Interviewer: The target is a response regulator from Paenibacillus, possibly just one domain: MLVLKKKLLIVDDQYAIRKLLEEMFRSEDYETFEACNGEQALQLLDQEAPDLVLLDMKMPGLSGLELIDMIGQRERKTIVVVITAYKELELVQRTNQFEPTMEFAKPFDIYEVKDAVRDLLHMDAVVI
The starting design is a 64-residue minibinder: SEDELIEEVKERLRDAEKEFEPYMKKHPDDDGDKPEIDEYLELIAHLRQALYQLEEEREKKQAQ

Backbone model:
């Protein structure tokens, strides 16, 4: 039985952070897609239908709050994990129409984020 | 592999520090209100924490 890779969309305007996240999830279990702004993220949401989005709130152009709401309005249910600086984290928790599934502050714990993504995607249950 | 991730983080940190350090030496009194300064400081702190976590975990495995 073939197990399909989970699709992760990484949205962050910082190249080094996108590369860190890409390398963190480099495995047979994941296929990663990267966007450096909200407009690219919306295109990839349509084209690839990712299972989970890792999203930085601080981006040029379309704001992270706007993107979370746009993702939440779509018929396909996409898991949203926010990874952002402390100063933006409070805004996500208080003001958004659609709540992200989970939030992490930068700098994030690599192993906590890896475990959270695996748990949110229920990957261990599929193997058993 | 974990070693490959460590080397990627080291390279990204080295690049970020090389880009940021000359700017701060020229403007030591800049209080960091400029967005590009905040972005560099955030990135460098993040990469240093990531490197610390990765190297700590590798040391634990080597001690076994």
């Amino acid at each position: 039985m073939l197990v399909l890779k989970k699709k992760l969309l990484i949205v962050d305007d910082q190249y080094a952070i996108r590369k860190l996240l890409e390398e963190m999830f480099r495995s047979e279990d994941y296929e990663t897609f990267e966007a450096c702004n909200g407009e690219q993220a919306l295109q990839l949401l349509d084209q690839e239908a990712p299972d989970l989005v890792l999203l930085d709130m601080k981006m040029p152009g379309l704001s992270g709050l706007e993107l979370i709401d746009m993702i939440g309005q779509r018929e396909r249910k996409t898991i949203v994990v926010v990874i952002t600086a402390y100063k933006e984290l409070e805004l996500v928790q208080r003001t958004n129409q659609f709540e992200p599934t989970m939030e992490f502050a930068k700098p994030f714990d690599i192993y906590e984020v890896k475990d959270a993504v695996r748990d949110l995607l229920h990957m261990d249950a599929v193997v058993i | 592999s974990e070693d490959e991730l460590i080397e990627e983080v080291k390279e990204r940190l080295r690049d970020a520090e090389k880009e940021f350090e000359p700017y701060m030496k020229k403007h030591p009194d800049d209080d960091g209100d400029k967005p590009e300064i905040d972005e560099y400081l955030e990135l460098i702190a993040h990469l240093r924490q990531a490197l610390y976590q990765l190297e700590e975990e590798r040391e634990k495995k080597q001690a076994q």
Where do they meet?

Designer: The target's site combines helical residues Y15, A16, I17, K19, L20, E23, M24, I110 and Y111 with loop residues Q14, K58, A85 and K106 through D109. The binder faces it with two helices. Every structure and binding outcome here is computed, not measured.

Interviewer: Does the A45I variant weaken or strengthen the association?

Designer: It is predicted to weaken it. A45, on binder helix 2, has no steady target contact, and with isoleucine no reliable bound arrangement emerges. The contacts don't explain why.

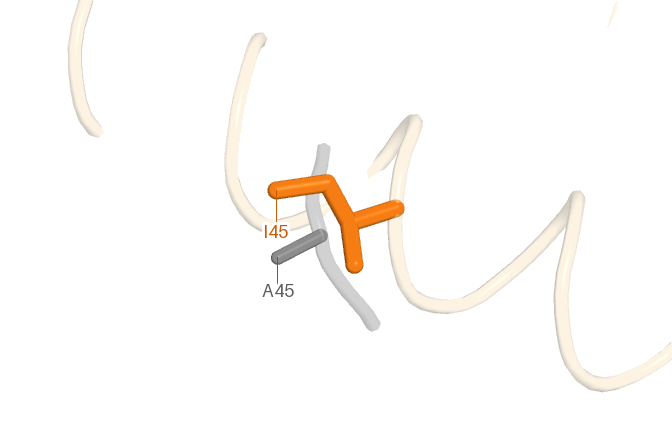
A45I, with no target residue close enough to draw; close-ups show old side chains in gray, new ones in orange and target residues in blue. Throughout, dashed lines are the polar contacts of just the one model drawn; a bond that most other predictions lack is treated as absent in the text.

Interviewer: Does E39W leave the target bound more firmly than the parent sequence, our best so far, does?

Designer: No, about as firmly, in the prediction. On helix 2, E39 sits near the target's like-charged D13. Tryptophan hydrogen-bonds to D13, rests against target Q14 and makes a backbone hydrogen bond with it. These additions bring no net gain, so the replacement is dropped.

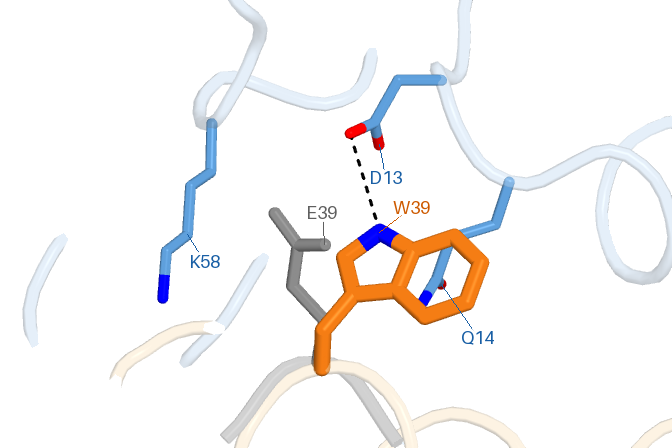
E39W with target D13, Q14 and K58.

Interviewer: Is H46Q likely to hurt the interaction?

Designer: No, it should help greatly. H46, on helix 2, lies against target I17, K106, P107 and F108. Glutamine keeps all but K106 and hydrogen-bonds to the F108 backbone, which its flexible amide may reach better than a ring can. Binder Q53 also settles against target I110 and Y111, while binder A50 loses I110. This becomes the parent sequence.

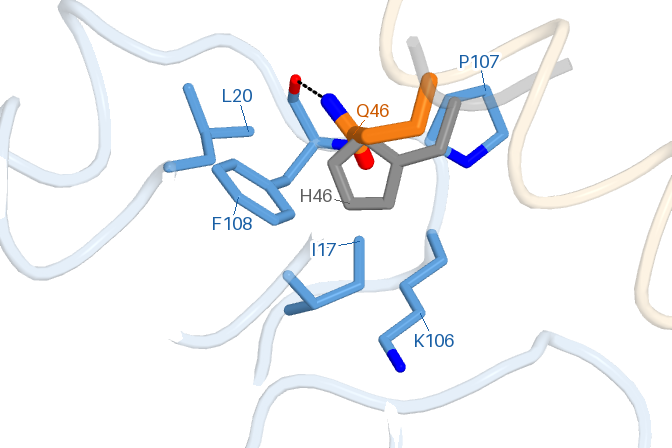
H46Q with target I17, L20, K106, P107 and F108.

Interviewer: Is E59A an upgrade?

Designer: More of a predicted sidegrade, so it isn't kept. Neither side chain at this helix 2 position steadily touches the target. Elsewhere, binder E4 comes near the target's like-charged E23, without evident cost.

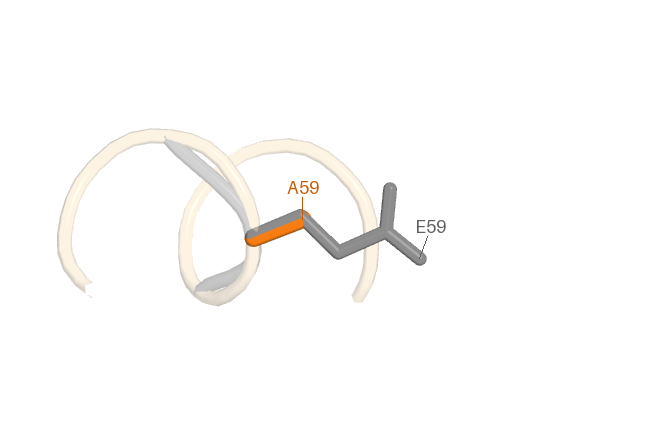
E59A, with no target residue close enough to draw.

Interviewer: Does E42Q strengthen or weaken the association?

Designer: It is expected to do neither. Glutamate and glutamine both lean on target K106 from helix 2, suggesting that this contact doesn't need the charge. E42 stays.

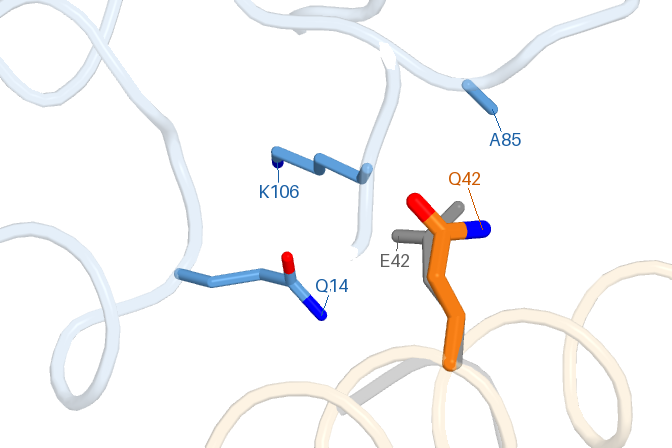
E42Q with target Q14, A85 and K106.

Interviewer: Does R12K/A45I/E57K hold the target more firmly?

Designer: No, less firmly, as modelled. On helix 1, lysine keeps R12's contacts with target Y15 and A16 and adds K19. On helix 2, I45 presses on target P107, which alanine only grazes, and K57 still meets target Y111. The contacts don't explain the loss. A45I is a suspect given its earlier result, but the three aren't separated here.

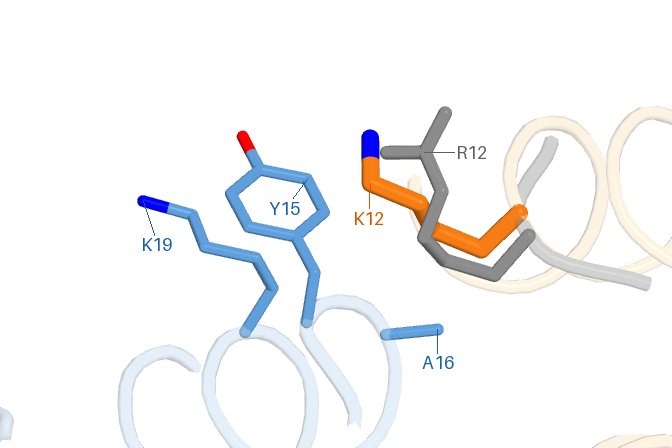
R12K with target Y15, A16 and K19.

Interviewer: Is L5R/L43V/E57V likely to hurt?

Designer: Yes, it likely hurts badly, leaving no dependable model of the complex. In the parent sequence, L5 on helix 1 covers target E23 and M24, while on helix 2, L43 covers target A16 and I17, and E57 meets Y111. Adding charge at one hydrophobic contact and shortening the other two side chains could each contribute.

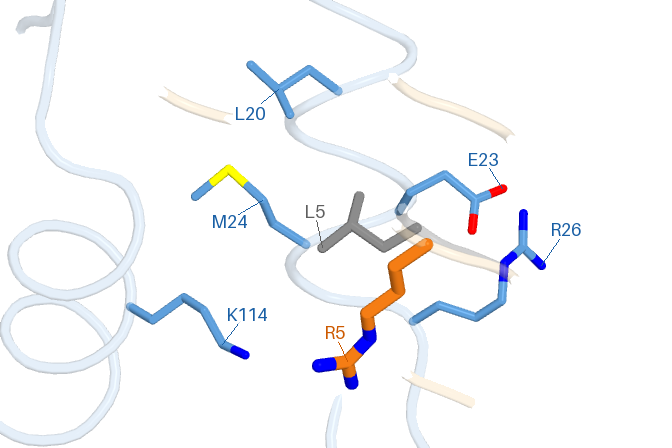
L5R laid onto the parent sequence's pose, with target L20, E23, M24, R26 and K114.

Interviewer: Is L54F an upgrade?

Designer: No, a large predicted downgrade. L54, on helix 2, rests on target I110, and phenylalanine reaches L20 and Y111 too. Despite those extra contacts, the ring may be too bulky for the helix to sit comfortably.

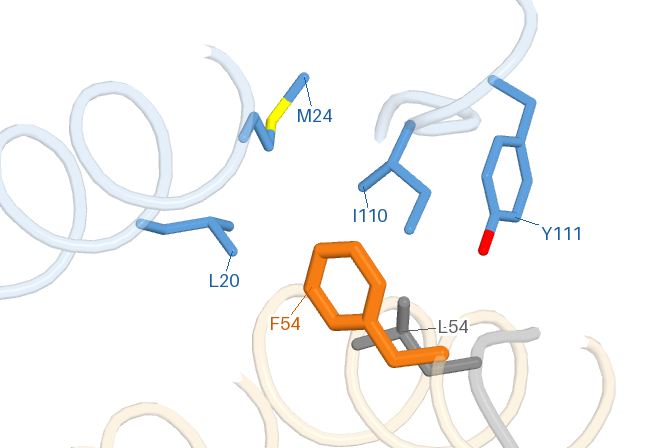
L54F with target L20, M24, I110 and Y111.

Interviewer: Does P35E weaken or strengthen the association?

Designer: It strengthens it, by the prediction. P35, on helix 2, has no lasting target contact, whereas glutamate lies against target K58 and forms a salt bridge with it. That charge pairing plausibly explains the gain, and P35E joins H46Q in the parent sequence.

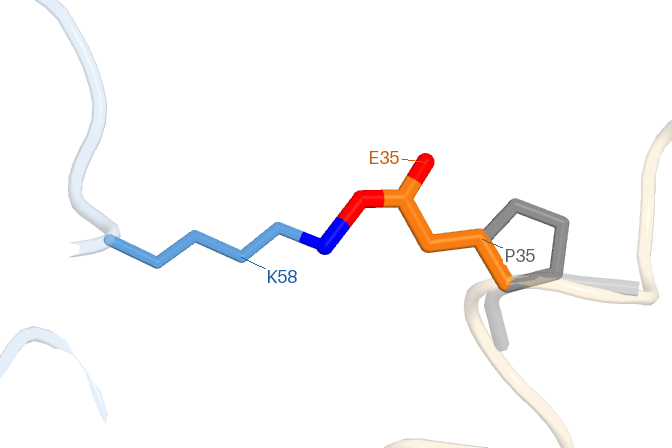
P35E with target K58.

Interviewer: Does E35D/A50L/Q53L give a firmer hold?

Designer: No, a much looser one is expected, and no convincing pose is found. All three sit on helix 2. Aspartate shortens the side chain reaching target K58, and leucine adds bulk where A50 meets target L20. L53 cannot make Q53's hydrogen bonds to target D109 and the I110 backbone. Any of these could matter.

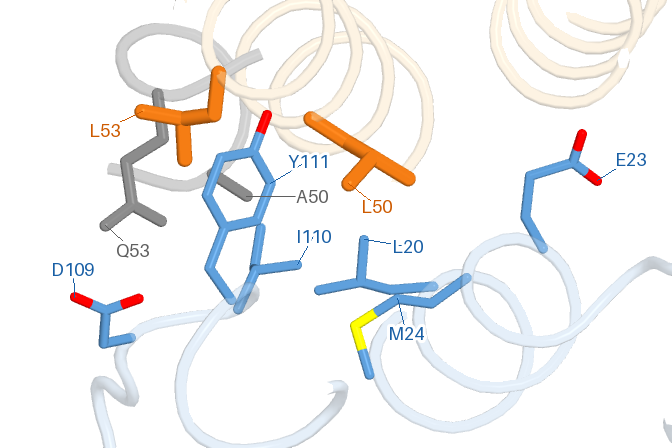
Q53L and A50L with target L20, E23, M24, D109, I110 and Y111.

Interviewer: Is M24K/Q46N/Q53L likely to hurt?

Designer: Yes, probably severely, and the binder's placement becomes uncertain. The binder's own M24, on helix 1, has no steady target contact. Asparagine at 46 may be too short to reach the target's F108 backbone, and L53 again lacks glutamine's hydrogen-bonding amide. This variant can't apportion the blame.

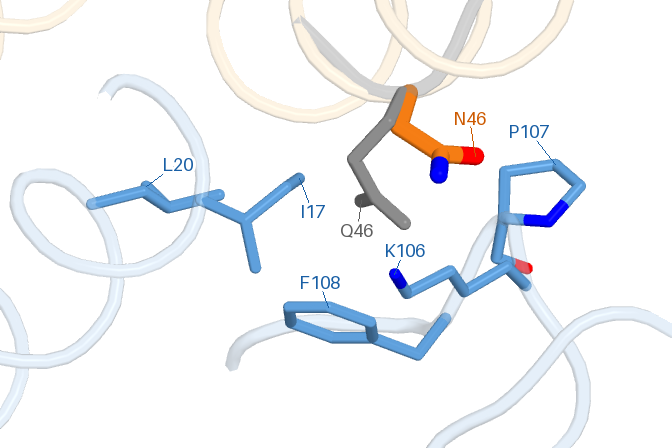
Q46N laid onto the parent sequence's pose, with target I17, L20, K106, P107 and F108.

Interviewer: Is E2V/Q49L/L54T an upgrade?

Designer: Yes, a predicted upgrade, and all three enter the parent sequence. On helix 1, position 2 only brushes target Y111, before and after. On helix 2, L49 trades a hydrogen bond to the target's F108 backbone for packing against P107. T54 just skims target I110 and Y111, where leucine rested on I110. Hydrophobic cover for the proline and less bulk at 54 may help, but neither is isolated. Binder E4 also approaches target E23.

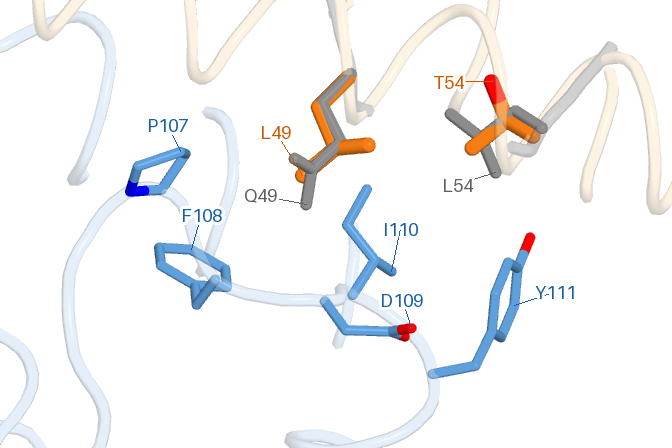
Q49L and L54T with target P107, F108, D109, I110 and Y111.

Interviewer: Does V9A strengthen or weaken the association?

Designer: It weakens it sharply in the model. V9, on helix 1, only grazes target L20. With alanine that contact goes, the binder shifts, and its R12 leaves target Y15. Valine may help position the helix, which would explain its importance despite so little contact.

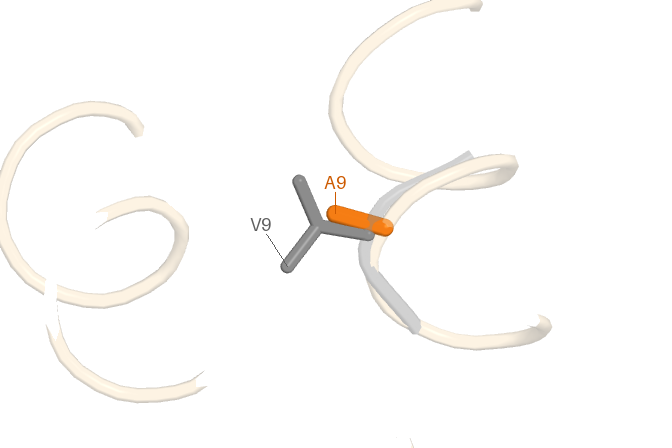
V9A, with the old binder laid onto the new pose and no target residue close enough to draw.

Interviewer: Does E39D leave the target more firmly bound?

Designer: No, about equally, as computed. E39 now forms a salt bridge with target K58, and the shorter aspartate preserves it. Either reach seems sufficient, and the parent sequence keeps glutamate.

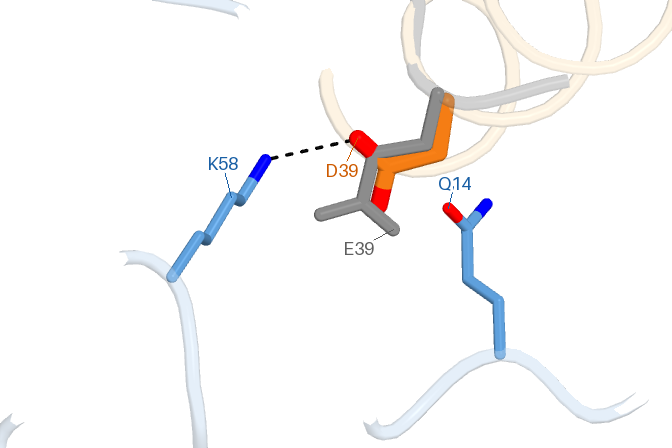
E39D with target Q14 and K58.

Interviewer: Is L5H/A50N/E57L likely to hurt?

Designer: Yes, it likely hurts a great deal. The binder docks differently, and all three positions lose steady contact: 5 with target E23 and M24, 50 with L20 and I110, and 57 with Y111. Polar side chains at 5 and 50 may suit those largely hydrophobic spots poorly, though E57L could contribute too.

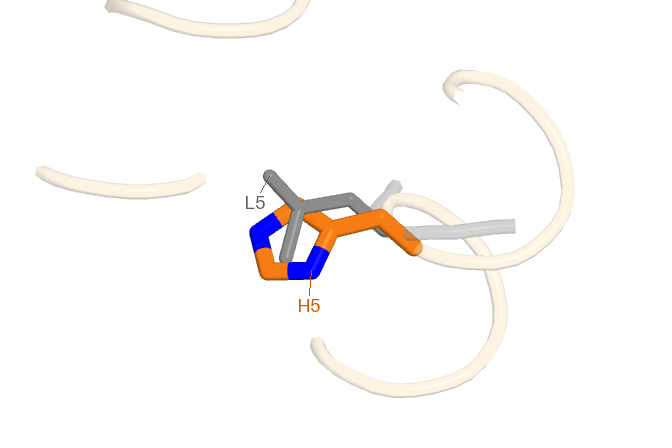
L5H, with the old binder laid onto the new pose and no target residue close enough to draw.

Interviewer: Is Q53L on its own an upgrade?

Designer: No, a steep predicted downgrade. Q53 hydrogen-bonds to target D109 and the I110 backbone and lies against Y111. Leucine cannot make those bonds and ends up beside target E23 in a different pose. The amide appears to anchor helix 2, so its loss could suffice to explain both earlier variants containing Q53L.

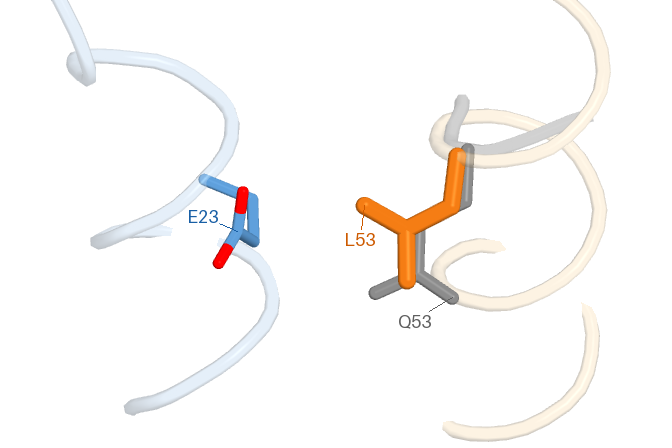
Q53L, with the old binder laid onto the new pose and target E23 drawn.

Interviewer: Does L5V weaken or strengthen the association?

Designer: It is predicted to weaken it. Valine still touches target E23 but loses M24, probably because it is shorter. Binder T54 gains packing against target Y111, evidently without compensating, so L5 stays.

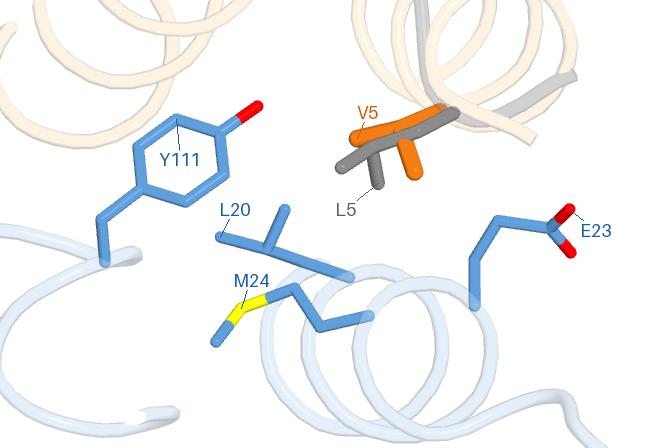
L5V with target L20, E23, M24 and Y111.

Interviewer: Which design comes out best overall?

Designer: The one carrying E2V/P35E/H46Q/Q49L/L54T, with a confidently modelled interface and far better predicted binding than the start: SVDELIEEVKERLRDAEKEFEPYMKKHPDDDGDKEEIDEYLELIAQLRLALYQTEEEREKKQAQ

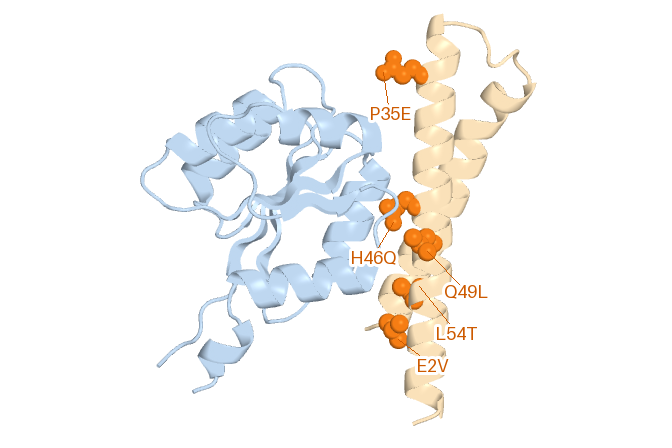
The final complex, with the target pale blue, the binder pale orange and side chains that differ from the start as orange spheres.

Interviewer: What does this target want from a binder?

Designer: The predictions favor glutamines at binder positions 46 and 53, hydrogen-bonding to the target's stretch from F108 to I110, and glutamate at 35 to pair with target K58. On helix 1, they favor leucine at 5, long enough to reach target M24, and valine over alanine at 9.

The best design also places binder R12 against target Y15, L43 against A16 and I17, L49 against P107, a small A50 against L20 and I110, and E57 against Y111. Evidence for these comes only from combined replacements. Binder positions 39, 42 and 59 tolerate the changes tried.

The predictions argue against leucine at 53, phenylalanine at 54, isoleucine at 45, and shortening 5 or 9. Well-placed hydrogen bonds, paired charges and side chains that fit appear to count for more than simply touching more of the target.